# Substitutions in a minibinder against a DUF4339 domain-containing protein

The target was the DUF4339 domain-containing protein from Erysipelotrichaceae bacterium.

Target sequence: MSEYMMNDKTWYYLKNGQKEGPFNESEIIKLIKVGVLEAEDHIWMLDLKDWVLVDNSLFSIYMPVKEENEKN

Starting binder sequence: PPGRFRFLRAWIQRPFEVFLEELRRRAREFRPSRRFRREIQRVESPEELLEVLAEHAGPDIGAFPRRFRRKIRRFARNLRDALEYIRRNQ

Predicted structure:
């Protein structure tokens, strides 16, 4: 029950046909923030039955911002 | 049983808190209606956030910059999908 702590390496990603892992949550977030994992890449963790696009996940909030001067 | 999907729920909780704090900050800056601002201050759960956002989709969301409106919509969609996943798979 407690073996799925947030520091645990429970995450994998799929990019360009390459599955990598395991990672902890902070490592996945960092890969998204620096742009290694992009919107079209997939992530998965132990509670999920299937891969999910980064863009369709809540972690998409960590994707880097490309337009700095949007005012509207 | 209690604790099922504990890590998925924790996965939801941190982005929810990050987004809610940003939403509250932006609402102080861009001044949607007083009712909307009061309601987002009272949000305590991801489900409550979805309810507030659904009730205020028009002029209140329109008060924010275009980029942030897109972020609100994307986050709300992704949050709804995550909560539905948990509900369907209990």
């Amino acid at each position: 029950m407690s073996e799925y702590m947030m520091n645990d390496k429970t995450w994998y990603y799929l990019k360009n046909g390459q599955k990598e892992g395991p990672f902890n949550e902070s490592e996945i977030i960092k890969l998204i923030k620096v742009g290694v994992l992009e919107a079209e890449d997939h992530i998965w963790m132990l509670d999920l039955k299937d891969w999910v696009l980064v863009d369709n996940s809540l972690f998409s909030i960590y994707m880097p911002v490309k337009e700095e001067n949007e005012k509207n | 049983p209690p604790g099922r999907f504990r890590f998925l729920r924790a996965w939801i909780q941190r982005p929810f808190e990050v987004f809610l704090e940003e939403l509250r900050r932006r609402a102080r800056e861009f001044r949607p209606s007083r009712r909307f601002r009061r309601e987002i201050q009272r949000v305590e759960s991801p489900e409550e956030l979805l309810e507030v956002l659904a009730e205020h989709a028009g002029p209140d969301i329109g008060a924010f910059p275009r980029r942030f409106r897109r972020k609100i919509r994307r986050f709300a969609r992704n949050l709804r999908d995550a909560l539905e996943y948990i509900r369907r798979n209990q």

All structures and effects on binding described here were predicted computationally, not measured at the bench.

Trial 1. R77T performed about as well in silico as the starting design, which was retained. Neither arginine nor threonine at this helix 4 position touched the target consistently, which probably explains the indifference. Neighboring binder N78 lost its packing against target L58 at no evident cost.

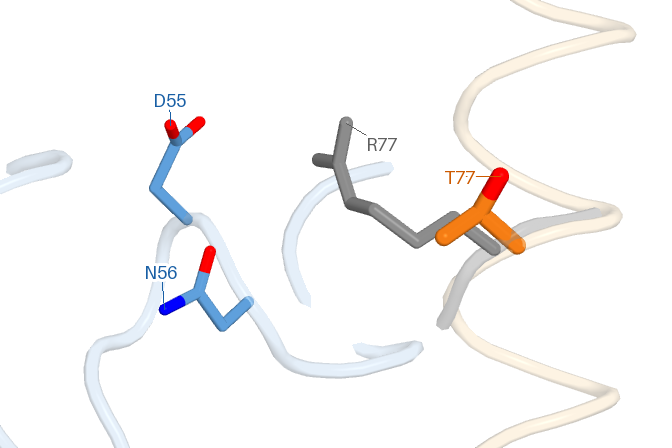
R77T with target D55 and N56, showing the old side chain in gray, the new one in orange and target residues in blue. The close-ups each come from a single predicted structure, whose polar contacts are dashed; the text goes by what most predictions agree on, which may be fewer bonds.

Trial 2. F5N with F75I underperformed the starting design by a wide margin. Binder F5, in helix 1, had rested against target D47, while F75, in helix 4, had covered target L58 and I61. The variant could not be placed reliably on the target, so its contacts are unknown. Removing an aromatic ring from that hydrophobic patch is a plausible cause, but the two substitutions cannot be separated.

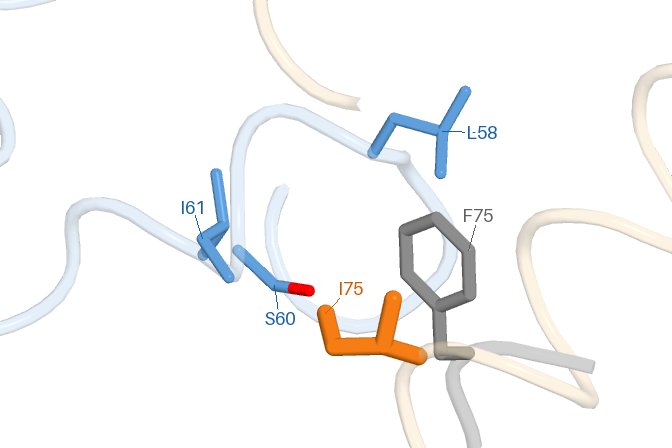
F75I shown with target L58, S60 and I61.

Trial 3. The pair F7E and N78A underperformed in silico and was dropped. Binder N78, in helix 4, had hydrogen-bonded to target S60 and to the backbone of target D55 and S57. Alanine still touched target S57 and L58, but its methyl group could make none of those bonds. In helix 1, E7 kept the phenylalanine's contact with target Y4 but not M5, binder L8 let go of target D47, and binder W11 parted from target W11. Either site could have caused the decline.

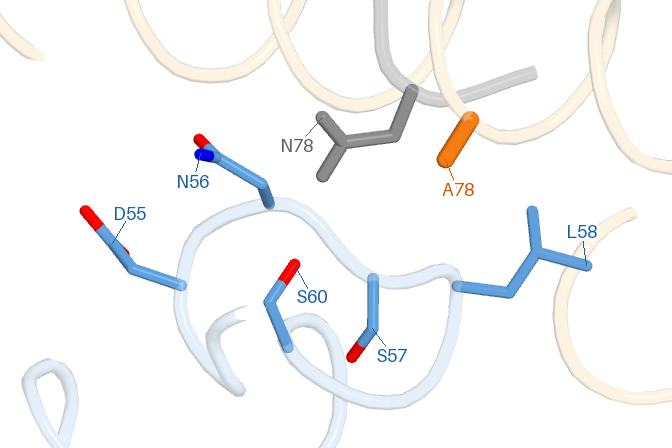
N78A shown with target D55, N56, S57, L58 and S60.

Trial 4. F5R and F7R together came out roughly level with the starting design and were not kept. Binder R7 traded packing against target Y4 and M5 for a salt bridge to target D47, a natural partner for a positive side chain, while position 5 lost its contact there. Binder R4 gained a hydrogen bond to the backbone of target D47, but binder L8 lost its bond to that residue and binder R14 its salt bridge to target E25. The gains and losses may have cancelled.

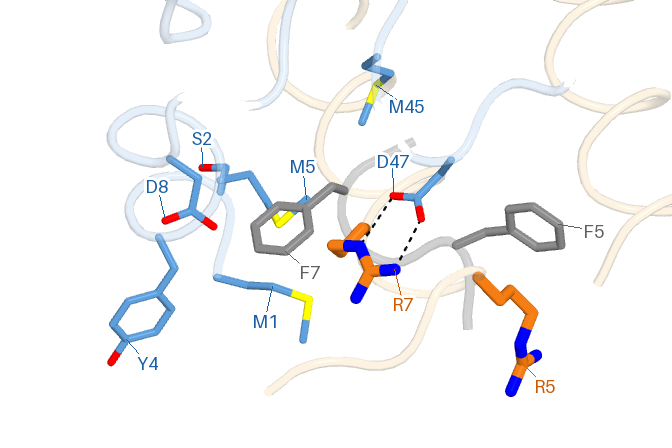
F7R and F5R with nearby target residues, including Y4, M5, D8 and D47.

Trial 5. Combining F7R, K71R and L79M gave a variant that outperformed the start in silico and became the best design so far. Binder R7 again formed a salt bridge with target D47, this time while staying against target Y4. In helix 4, R71 kept the lysine's contact with target I61 and added a hydrogen bond to its backbone, and M79 sat against target L58 as leucine had. Binder W11 also reached target L58, although binder L8 lost its backbone hydrogen bond. The new polar contacts may have helped, but no single substitution can take the credit.

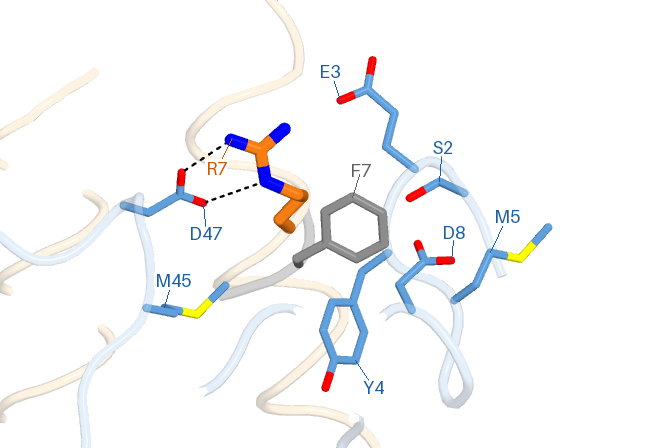
F7R with nearby target residues, including Y4, M5, M45 and D47.

Trial 6. R7K plus R66P severely underperformed the best design so far. The lysine at binder position 7 left target Y4 and D47, lying instead against target M5 and pairing with target D8. Binder position 66 had no stable target contact before or after, but it lies in helix 4, where proline cannot donate a backbone hydrogen bond. A distorted helix, the relocated salt bridge or both could have been responsible.

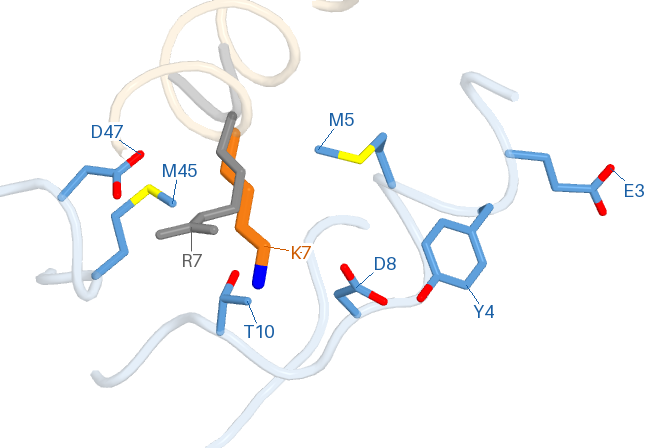
R7K with nearby target residues, including Y4, M5, D8 and D47.

Trial 7. With I12W, F19P and R74H, the design underperformed heavily in silico. Binder I12 had packed against target L58, binder F19 had grazed target I61, and binder R74 had formed a salt bridge with target D55. No trustworthy arrangement emerged for the variant, leaving only chemical inference: tryptophan may have been too bulky, proline may have disrupted helix 1, and mostly neutral histidine is a poor replacement in a salt bridge.

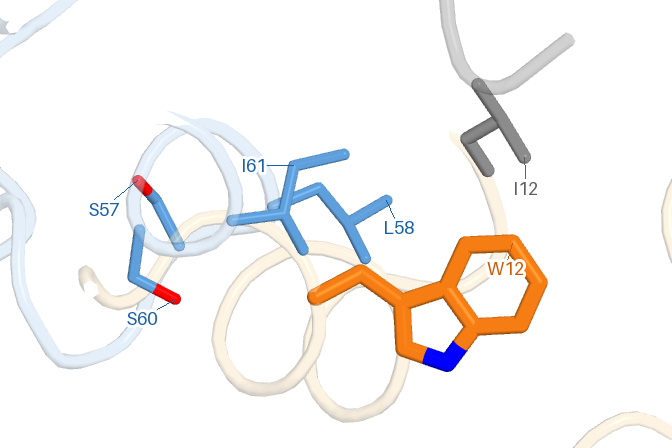
I12W, with the variant laid onto the earlier design's pose, beside target S57, L58, S60 and I61.

Trial 8. L8E on its own underperformed the best design so far. The leucine had nestled against target M45, D47 and L48, whereas glutamate made no lasting contact. Binder W11 also shifted from target E25, L58 and F59 toward target M45. A carboxylate probably suited this spot poorly, since it faced two hydrophobic side chains and another negative charge.

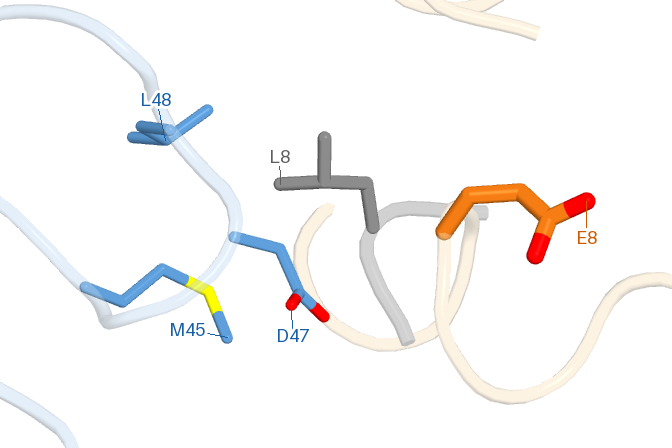
L8E shown with target M45, D47 and L48.

Trial 9. L8F, R67K and N78H, made together, underperformed by a large margin. Binder H78 still lay against target N56, S57 and L58, but made none of the asparagine's hydrogen bonds. Binder F8 retained only target L48 among the leucine's partners, and position 67 merely brushed the target's C-terminal tail with either side chain. As in trial 3, losing the N78 bonds accompanied a decline, which suggests that they mattered without isolating them.

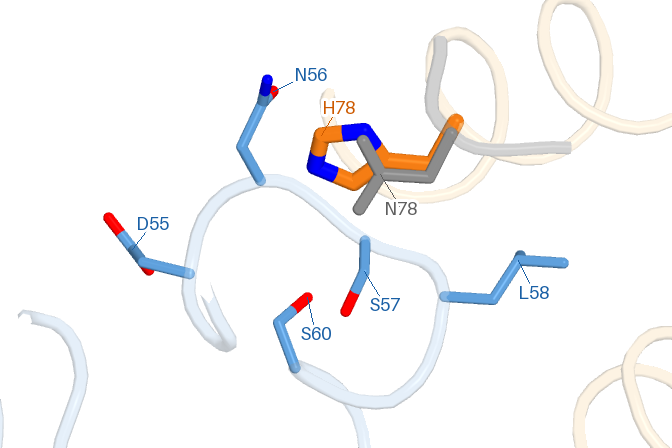
N78H shown with target D55, N56, S57, L58 and S60.

Trial 10. The single substitution A10N underperformed in silico. The alanine, in helix 1, had sat against target Y4, while asparagine only skimmed target M1 and M5. Next door, binder W11 lost contact with target E25 and L58. The larger, polar side chain may have kept this turn of the helix from settling against the target.

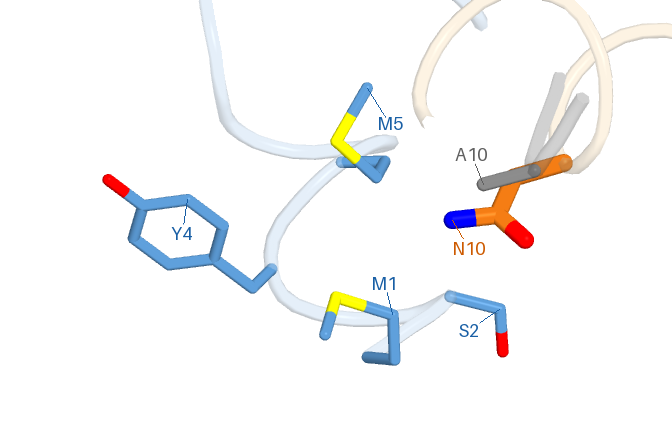
A10N shown with target M1, S2, Y4 and M5.

Trial 11. R69K made no appreciable difference, so the trial 5 variant remained the best design so far. Neither side chain at this helix 4 position engaged the target steadily, and the positive charge was preserved, so there was presumably little to disturb.

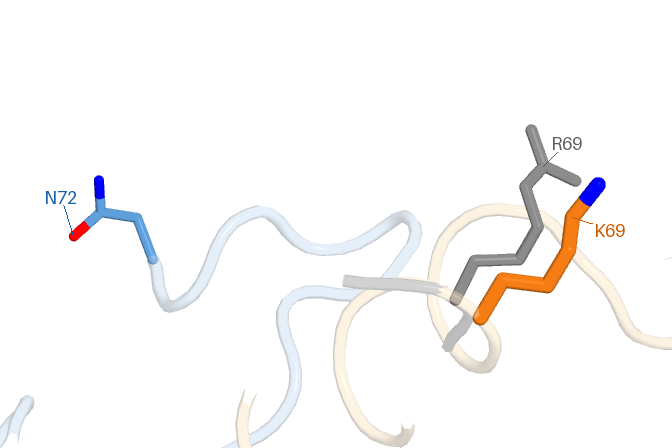
R69K shown with target N72.

Trial 12. W11F in the binder outperformed the best design so far in silico and was carried forward. Phenylalanine touched the same target residues as tryptophan had: Y4, W11, E25, L58 and F59. Binder L8 also regained its backbone hydrogen bond to target D47. The smaller ring may have fitted this largely aromatic site more comfortably, though its unchanged partners do not themselves explain the gain.

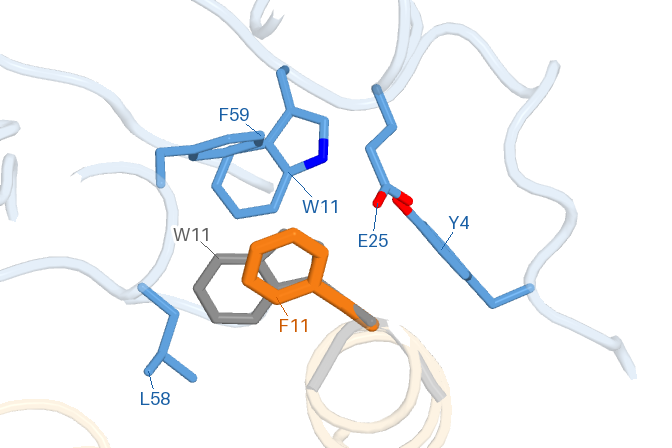
Binder W11F shown with target Y4, W11, E25, L58 and F59.

Trial 13. A variant carrying R4H, R67V and N89F greatly underperformed the best design so far. Binder R67 had formed a salt bridge with target E70 and a hydrogen bond to the backbone of target K66, whereas valine hardly reached the tail. Binder F89 lost the asparagine's hydrogen bond to target K49, and position 4 switched its hydrogen bond from the backbone of target L46 to target D47. Binder F11 also came away from target E25 and L58. With so many changes, the cause remained uncertain.

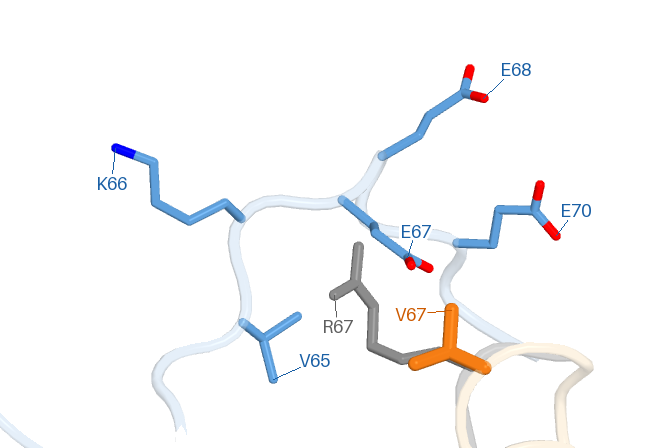
R67V shown with target V65, K66, E67, E68 and E70.

Trial 14. R7E, R67Q and R70E together underperformed drastically in silico. Binder E7 put a negative charge beside target D47, where arginine had made a salt bridge. Binder Q67 kept only glancing contacts with the tail, position 70 had no steady partner either way, and binder F11 lost target L58. Repulsion at position 7 is a reasonable suspect, although removing three arginines also made the binder less complementary overall to an acidic target.

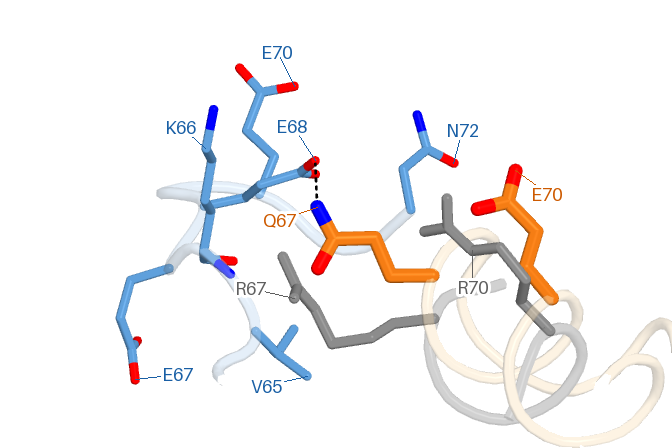
R67Q and R70E shown with target V65, K66, E67, E68, E70 and N72.

Trial 15. The set I12M, P15M and D81R outperformed the best design so far and replaced it. Both methionines, in helix 1, lay against target L58 as their predecessors had, though position 15 lost target I61. In helix 4, R81 reached target N56, where aspartate had made no steady contact, and binder R70 and R74 gained packing against target V65 and S60, respectively. Removing a helical proline and placing a positive charge near an acidic surface could both have helped, but neither was tested alone.

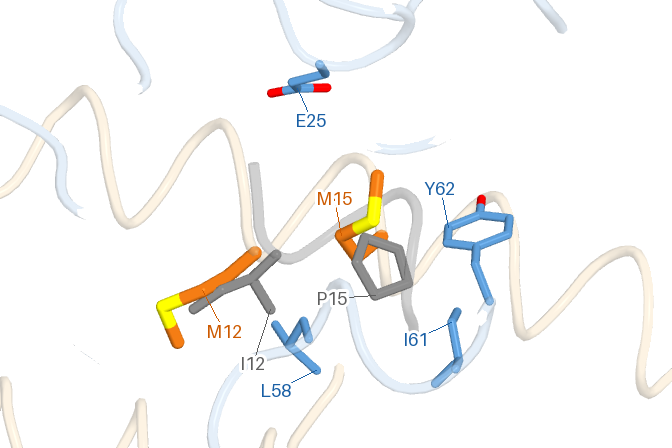
P15M and I12M shown with target E25, L58, I61 and Y62.

Trial 16. R4I with R67D outperformed the trial 15 design in silico, and both were kept. Binder R4 had only grazed target D47, whereas isoleucine packed against target M45, D47 and L48. Binder D67 stayed against target V65 but gave up the salt bridge to target E67, so that bridge was evidently dispensable. Elsewhere, binder P2 met target M5 and binder M15 met target I61, while binder R7 and L8 lost backbone hydrogen bonds to target D47. The added hydrophobic packing is a plausible explanation, though the gain belongs to the pair.

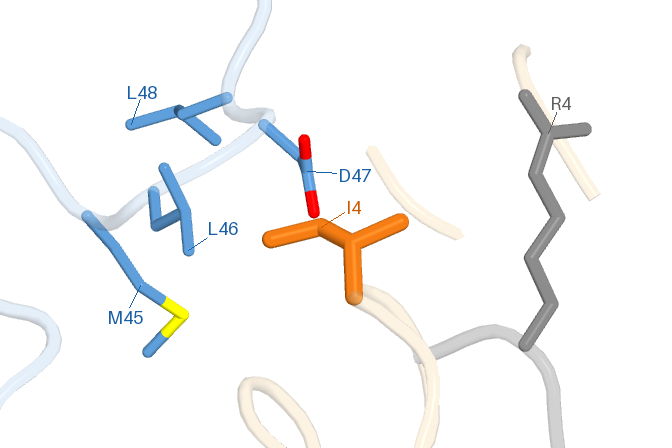
R4I, with the old binder laid onto the new pose, beside target M45, L46, D47 and L48.

The trial 16 design was the best overall. It far outperformed the start in silico, had a confidently predicted interface, and carried R4I, F7R, W11F, I12M, P15M, R67D, K71R, L79M and D81R.

Final binder sequence: PPGIFRRLRAFMQRMFEVFLEELRRRAREFRPSRRFRREIQRVESPEELLEVLAEHAGPDIGAFPRDFRRRIRRFARNMRRALEYIRRNQ

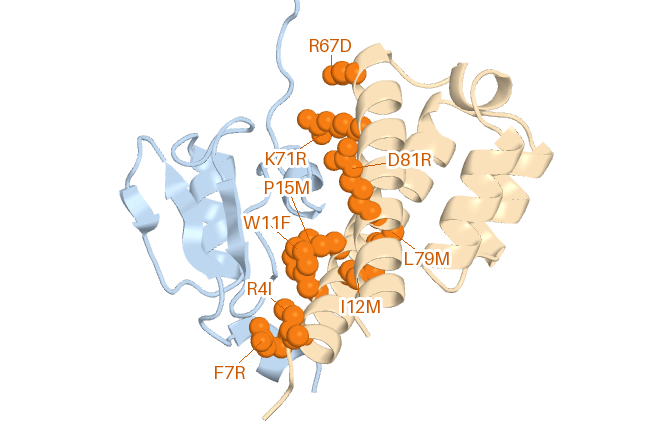
The whole final complex, with the target in pale blue, the binder in pale orange and side chains that differ from the start as orange spheres.

For this target, the predictions favored a hydrophobic center built from helices 1 and 4. Binder F11, M12, M15, F75 and M79 surrounded target L58, with binder M15 and V18 covering target I61 and Y62. The cleanest evidence came from single substitutions, which favored phenylalanine over tryptophan at binder position 11, alanine over asparagine at 10, and leucine over glutamate at 8. In the final model, binder I4 covered the patch at target M45 and L48 that binder L8 had occupied earlier.

Around that center, the favored design matched the target's acids with arginines: binder R7 with target D47, binder R14 with target E25, and binder R74 and R77 with target D55. It also kept asparagine at binder position 78, hydrogen-bonded to target D55, S57 and S60. Positive charge was not needed everywhere, since binder position 67 accepted aspartate.

The predictions argued against acidic side chains at binder positions 7 and 8, replacing N78 or F75, tryptophan at 12, and new prolines within the helices. Apart from position 8, those warnings rest on combined substitutions and are correspondingly less certain.